User: The target is a carrier domain-containing protein from Planctomycetota.

Its sequence: MVRAFLRSPIEGEPLSISRTQVIDAIREIIRTDLKFSGIELGEELELVGGGLSLDSLDLLMLVTGIEKRFGHKISTKLLNRETMGSIGSFADFAHRELEALKS

The starting minibinder: QAELYDEEDEEIREFLEEFLNKYGENEVLRRAFEEIMANAKSAADALFSLWLFIRDAGADEFSEEEIARLQRDIDKIIDKVIERRARRRRQ

Computed backbone of the complex, before any changes:
Amino acid sequence: MVRAFLRSPIEGEPLSISRTQVIDAIREIIRTDLKFSGIELGEELELVGGGLSLDSLDLLMLVTGIEKRFGHKISTKLLNRETMGSIGSFADFAHRELEALKS
Amino acid sequence: QAELYDEEDEEIREFLEEFLNKYGENEVLRRAFEEIMANAKSAADALFSLWLFIRDAGADEFSEEEIARLQRDIDKIIDKVIERRARRRRQ
């Protein structure tokens, strides 16, 4: 029996979630699930303020969408204006949470 | 703007009423629900606050079975609201 055939490709190499993968997932959720189109989704774009003007349930959708895509629940105790201020700040928070859960 | 959310607001309020009817005999949930409703800015805000409460406080106050049941009920309404918002935002 070939040992390499029975072992998954990722078992021998640690799989990490990159910040870029998290950013791309956030953008995908905003475009496809929240249906925002025609807007550039830069990292500095405000989620709540004058940028996307998301409300509480839109933000919940972002959190649950990230959890679904990466297969891990993330802590919501630290969700606040700082962590949810922009695409970039939410990505930093989510990336940190997802990396902690995978290790 | 406000008109676009009237149907959503009513649907969430119906869920919140049913949630209170179903779980209101649980003193911890009833108190949390009452505090959420007193402080919420909208039905959507109340639902978000309820979702957070179950996710954050649940392990200390409820069994794993109770948490799963509560989350399942809340997830159902969230899925419905998300689908409706997606349809409304098509341009």

Where do they meet?

Reply: The binder's third and fourth helices cover a hydrophobic patch formed by the target's Leu57, Leu60, Met61 and Val63. Around it lie Lys35, Asp55, Ser56, Asp58, Glu67 and a loop carrying Thr76. All structures and outcomes here are computed, with nothing measured in a laboratory. Each step is compared with the reference, the best design so far.

User: The first step combines A44L, F48L and R85Y. Binder Ala44 touches target Leu57, Phe48 rests on target Ser56 and Leu60, and Arg85 contacts target Leu57 while forming salt bridges with Asp55 and Asp58. What happens?

Reply: Computed binding goes down, and no reliable pose emerges. Tyrosine cannot replace those salt bridges, but the edits' effects can't be separated.

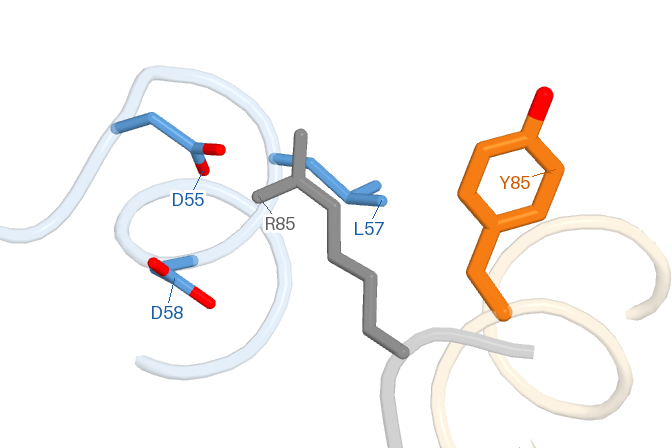
R85Y beside target Asp55, Leu57 and Asp58, with the old side chain gray, the new one orange and target residues blue. Throughout, dashed lines are the polar contacts of just the one model drawn; the text follows the consensus of the predictions, so the two can differ.

User: What about R55L? In helix 3, binder Arg55 forms a salt bridge with target Glu67 and a hydrogen bond to the Ile74 backbone.

Reply: It scores far below the reference, with its placement uncertain. Leucine's side chain can make neither interaction, which probably explains the drop.

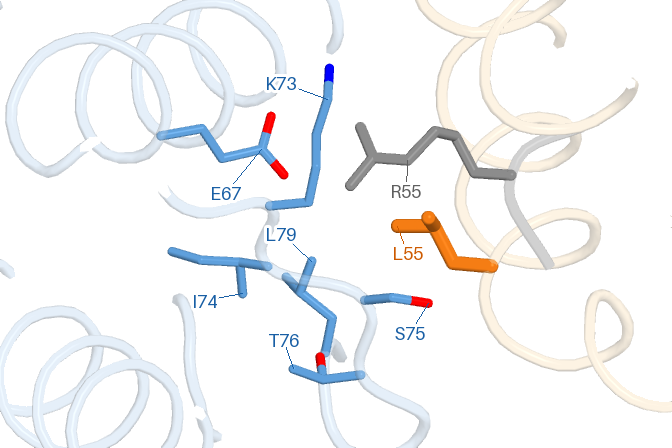
R55L with target Glu67, Ile74 and nearby residues.

User: Next come A44M, L52Y and A86G. Binder Ala44 meets target Leu57, Leu52 lies against target Thr76, and Ala86 grazes target Asp33 and Lys35.

Reply: The calculation strongly disfavors them and gives no dependable complex. The larger side chains might crowd the interface, or glycine might loosen helix 4.

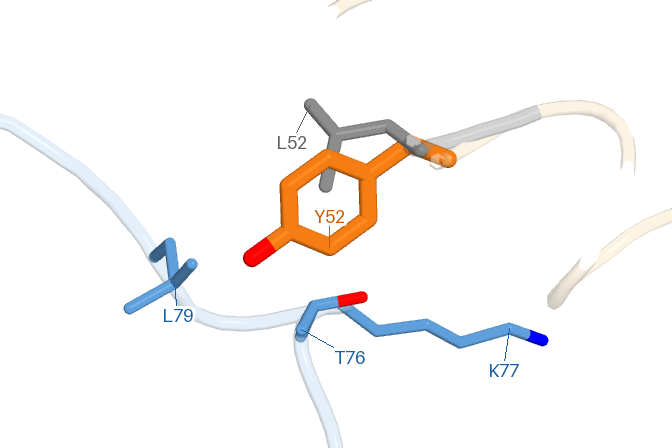
L52Y laid onto the reference pose, near target Thr76, Lys77 and Leu79.

User: And R55I, replacing the binder arginine that holds target Glu67 and Ile74?

Reply: Computed binding falls sharply, and the pose is unresolved. As with leucine, a hydrocarbon seems a poor match for these polar partners.

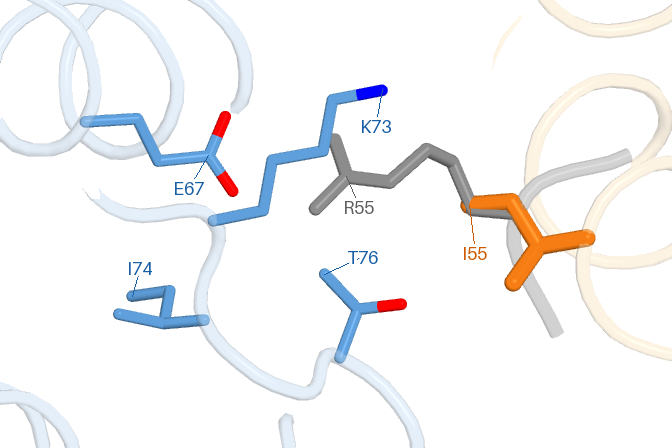
R55I overlaid on the reference pose, by target Glu67 and Ile74.

User: Binder Asp45, in helix 3, hydrogen-bonds to target Ser56. How does D45Q fare?

Reply: Far below the reference, with no trustworthy arrangement. Glutamine can also hydrogen-bond, so its extra length or lack of charge may be the trouble.

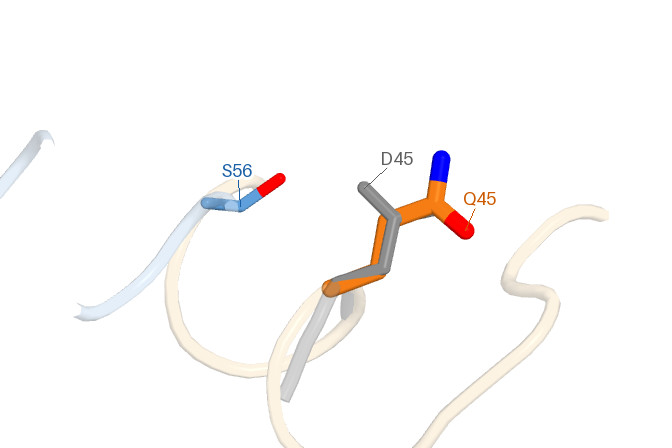
D45Q next to target Ser56.

User: What does F48L do alone, where the binder's ring covers target Ser56 and Leu60?

Reply: The calculation disfavors it and cannot place the binder reliably. Hydrophobicity alone apparently isn't enough here; shape may matter.

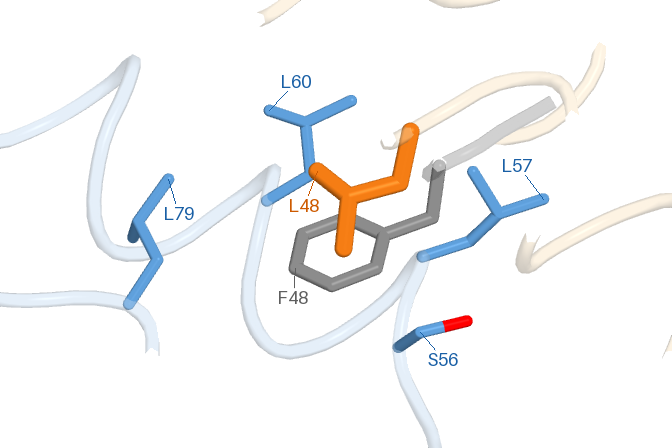
F48L among target Ser56, Leu57, Leu60 and Leu79.

User: How about R55Q, again at the binder's link to target Glu67 and Ile74?

Reply: Computed binding goes down, though less than with leucine or isoleucine. Binder Gln55 only brushes target Lys73 and Thr76, while Ile82 picks up target Leu57. A neutral amide seems unable to stand in for arginine's reach and charge.

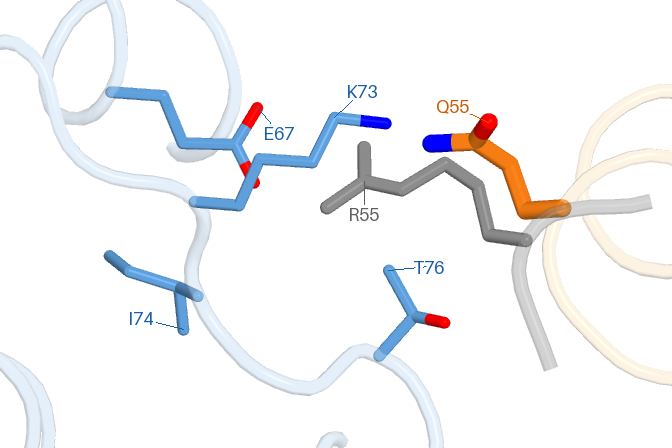
R55Q near target Glu67, Lys73, Ile74 and Thr76.

User: Take E8Q, A44V and I78M. Binder Glu8 sits near the similarly charged target Asp55, Ala44 touches target Leu57, and Ile78 touches target Leu60.

Reply: Together they score far below the reference, without a credible pose. Any relief of charge repulsion may be outweighed by the reshaped hydrophobic contacts.

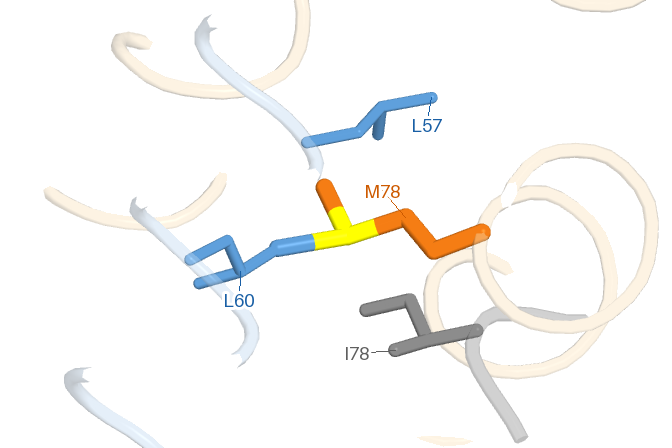
I78M beside target Leu57 and Leu60.

User: Now L47A, F48Y and R90V? Binder Leu47 leans on target Leu57, Phe48 on target Ser56 and Leu60, and Arg90 is near another positive charge, target Lys35.

Reply: This step is disfavored by the calculation. Binder Tyr48 keeps the ring's partners and Val90 rests on target Lys35, but Ala47 has no lasting contact and binder Asp56 leaves target Lys77. Thinner packing may contribute.

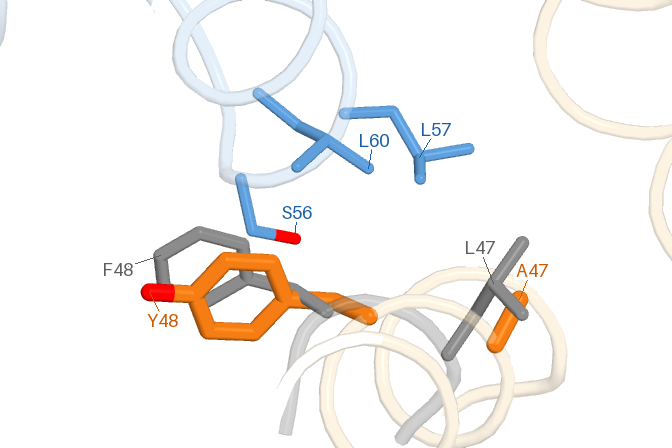
F48Y and L47A with target Ser56, Leu57 and Leu60.

User: What of A44F, L52Q and Q71Y? Binder Ala44 adjoins target Leu57, Leu52 meets target Thr76, and Gln71 skims target Lys73.

Reply: Computed binding drops steeply, leaving the pose in doubt. Every enlargement of binder Ala44 so far accompanies a loss, suggesting tight space, though none is tested alone.

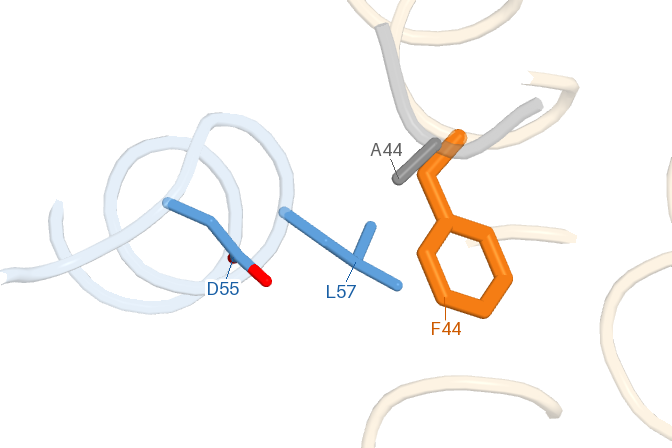
A44F near target Asp55 and Leu57.

User: Consider L47R, R55Q and R89Q. Binder Leu47 contacts target Leu57, and Arg55 holds target Glu67 and Ile74. Binder Arg89 pairs with target Asp58, hydrogen-bonds to the Leu34 backbone and lies along Lys35 and Phe36.

Reply: They are heavily disfavored by the calculation, with no settled complex. The loss exceeds that of R55Q alone, perhaps because another salt bridge goes or a charge meets the hydrophobic patch.

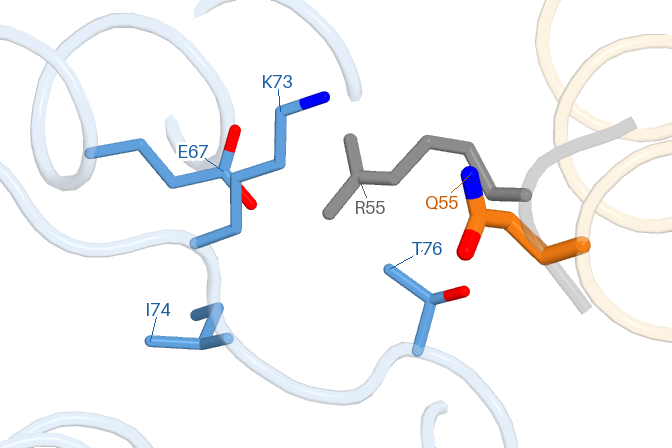
R55Q placed on the reference pose, near target Glu67 and Ile74.

User: And R55V, R85Q and R89Q? These binder arginines pair with target Glu67, with Asp55 and Asp58, and with Asp58, respectively.

Reply: The variant lands far below the reference and has no clear pose. Leaving acids unpaired on both sides of the patch is a plausible cause.

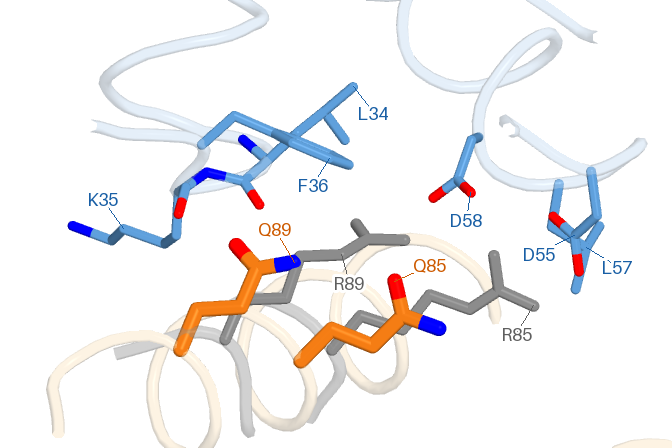
R89Q and R85Q overlaid on the reference pose, by target Leu34, Asp55 and Asp58.

User: Then L47A, R55E and A86M? Binder Leu47 touches target Leu57, Arg55 pairs with target Glu67, and Ala86 just reaches target Asp33 and Lys35.

Reply: Computed binding goes far down, and the docking is uncertain. Binder Glu55 could repel target Glu67, although the other edits may share the blame.

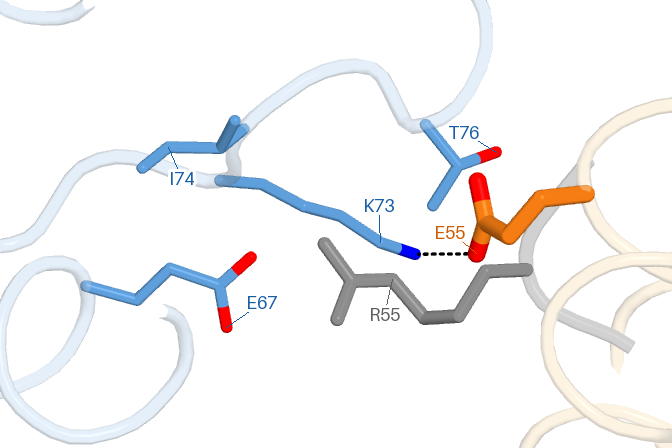
R55E with target Glu67, Lys73, Ile74 and Thr76.

User: What about L47M, F48Y and I78M? Binder Leu47 contacts target Leu57, Phe48 target Ser56 and Leu60, and Ile78 target Leu60.

Reply: They score below the reference. Those contacts survive, and binder Met78 adds target Leu57. However, binder Asp56 loses target Lys77 and Arg89 loses its salt bridge to target Asp58, so the repacking may disturb the edges.

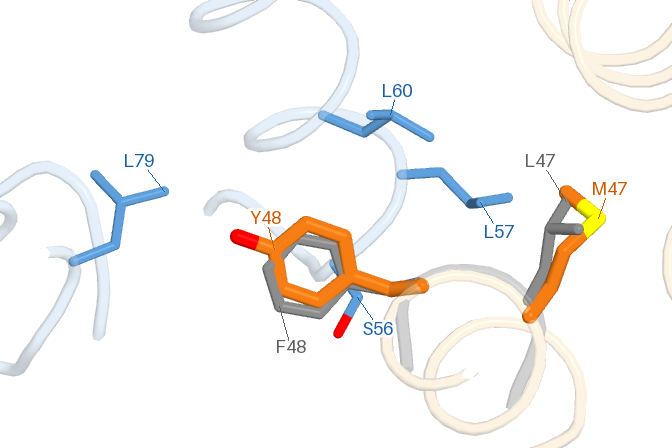
F48Y and L47M among target Ser56, Leu57, Leu60 and Leu79.

User: How does F48Q do, replacing the binder's ring on target Ser56 and Leu60?

Reply: It is strongly favored by the calculation and becomes the reference. Binder Gln48 keeps both partners, hydrogen-bonds to the target's Ser56 backbone and reaches Leu79. The pose shifts: binder Leu52 gains target Leu60 and Leu79, and Ile78 trades target Leu60 for Met61. Binder Trp51 leaves target Thr76, and Asp56 leaves target Lys77. The new hydrogen bond and reseating probably both help.

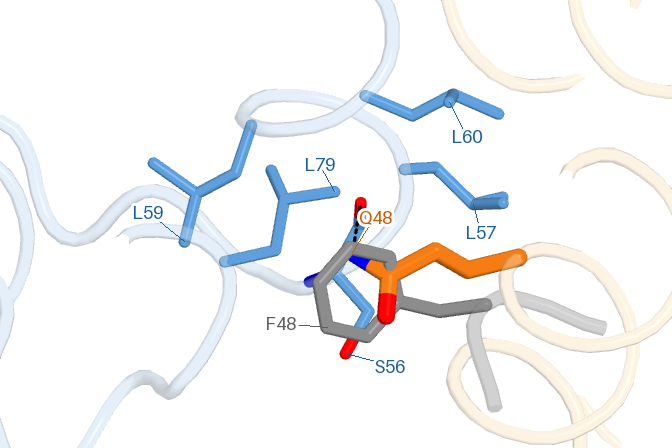
F48Q with target Ser56, Leu60, Leu79 and their neighbors.

User: With Gln48 carried forward, what do D45N, I82E and R85H do? Binder Asp45 now only grazes target Ser56, Ile82 touches target Leu34 and Met61, and Arg85 pairs with target Asp55 and Asp58.

Reply: Computed binding is essentially unchanged, so the reference stays. Binder Asn45 still skims target Ser56, His85 hydrogen-bonds to both aspartates, and Arg89 regains its bridge to target Asp58. Binder Glu82 contacts target Leu57, Met61 and the Asp58 backbone, but brings negative charge near the aspartates. Gains and costs may cancel.

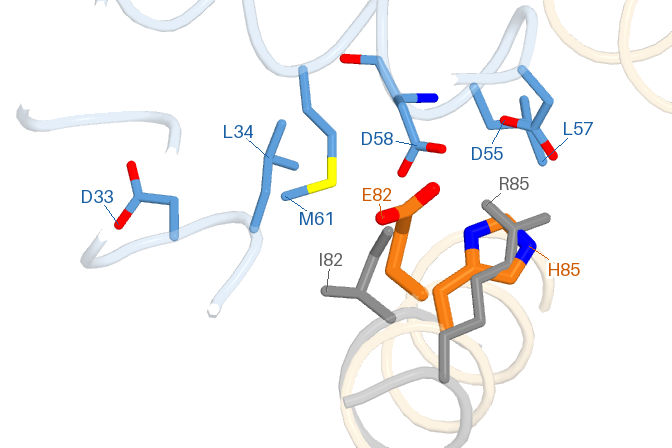
I82E and R85H near target Asp55, Leu57, Asp58 and Met61.

User: Next are R13L, Q48F and D56N. Binder Arg13, in helix 1, and Asp56 have no persistent target contact. Gln48 bonds to the target's Ser56 backbone and touches Leu60 and Leu79.

Reply: Computed binding goes up, and this becomes the reference. In another shifted pose, binder Phe48 covers target Ser56, Leu59 and Leu60, while Asn56 hydrogen-bonds to target Thr76 and touches Lys77. Binder Trp51 gains target Val63 and Thr76, and Leu47 moves from target Leu57 to Leu60. Leu13 stays off the interface.

Since phenylalanine is the starting residue, the gain over the start comes from R13L, D56N or both. Contacts don't settle which, as the starting Asp56 has the same partners as Asn56.

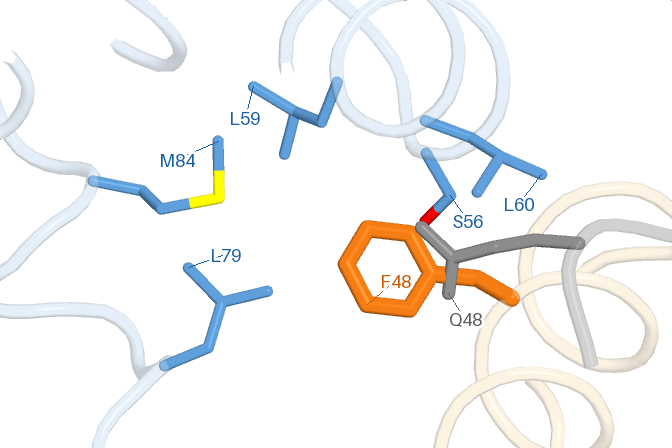
Q48F with target Ser56, Leu59, Leu60, Leu79 and Met84.

User: And R89E on that design? Binder Arg89 pairs with target Asp58, bonds to the Leu34 backbone and rests on Lys35.

Reply: It scores below the reference. Binder Glu89 makes only glancing contact with target Lys35. Any attraction to that lysine apparently fails to repay the lost salt bridge and hydrogen bond.

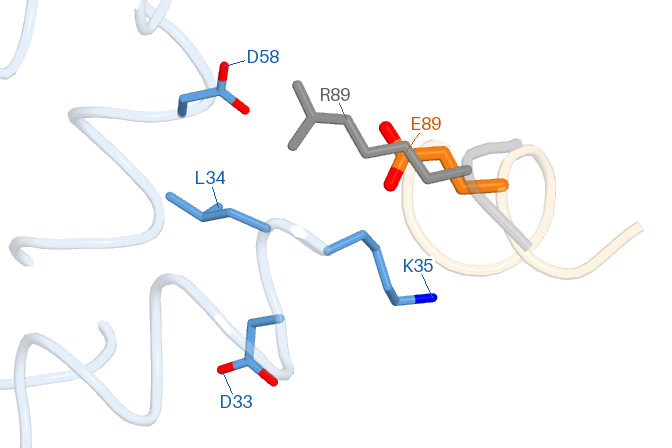
R89E beside target Asp33, Leu34, Lys35 and Asp58.

User: Which design is best overall?

Reply: The one carrying R13L and D56N, which scores far above the start and has a confidently predicted interface.

Its sequence: QAELYDEEDEEILEFLEEFLNKYGENEVLRRAFEEIMANAKSAADALFSLWLFIRNAGADEFSEEEIARLQRDIDKIIDKVIERRARRRRQ

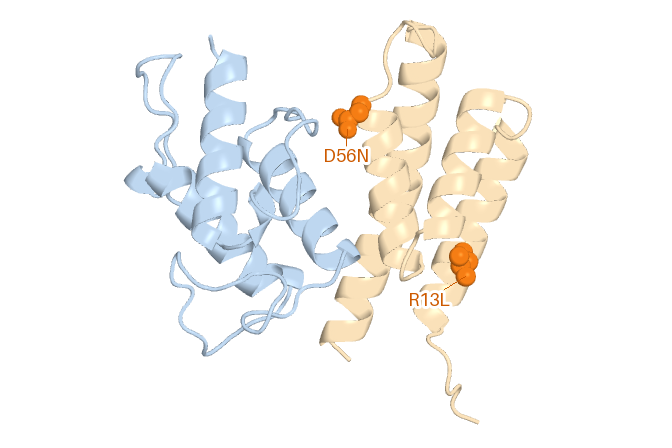
The whole final complex, with the target pale blue, the binder pale orange and side chains differing from the start as orange spheres.

User: What does this target want from a binder?

Reply: The predictions favor a hydrophobic center with charged flanks. Binder Ala44, Leu47, Phe48, Trp51, Ile78, Val81 and Ile82 cover the patch around target Leu57, Leu60 and Met61. Binder position 48 depends on context: glutamine beats phenylalanine in the starting background, yet the best design has phenylalanine.

At the edges, they favor binder Arg55 for target Glu67, and Arg85 and Arg89 for the target's Asp55 and Asp58 region, though His85 is tolerated in one combination. Binder Leu52 and Asn56 meet target Thr76, while Asp75 and Asp79 pair with target Lys73 and Lys68, respectively.

On the binder, the predictions argue against replacing Arg55, reversing the charge at 89, and using leucine at 48 or glutamine at 45. Enlarging Ala44 also looks risky, though that evidence comes only from combined edits.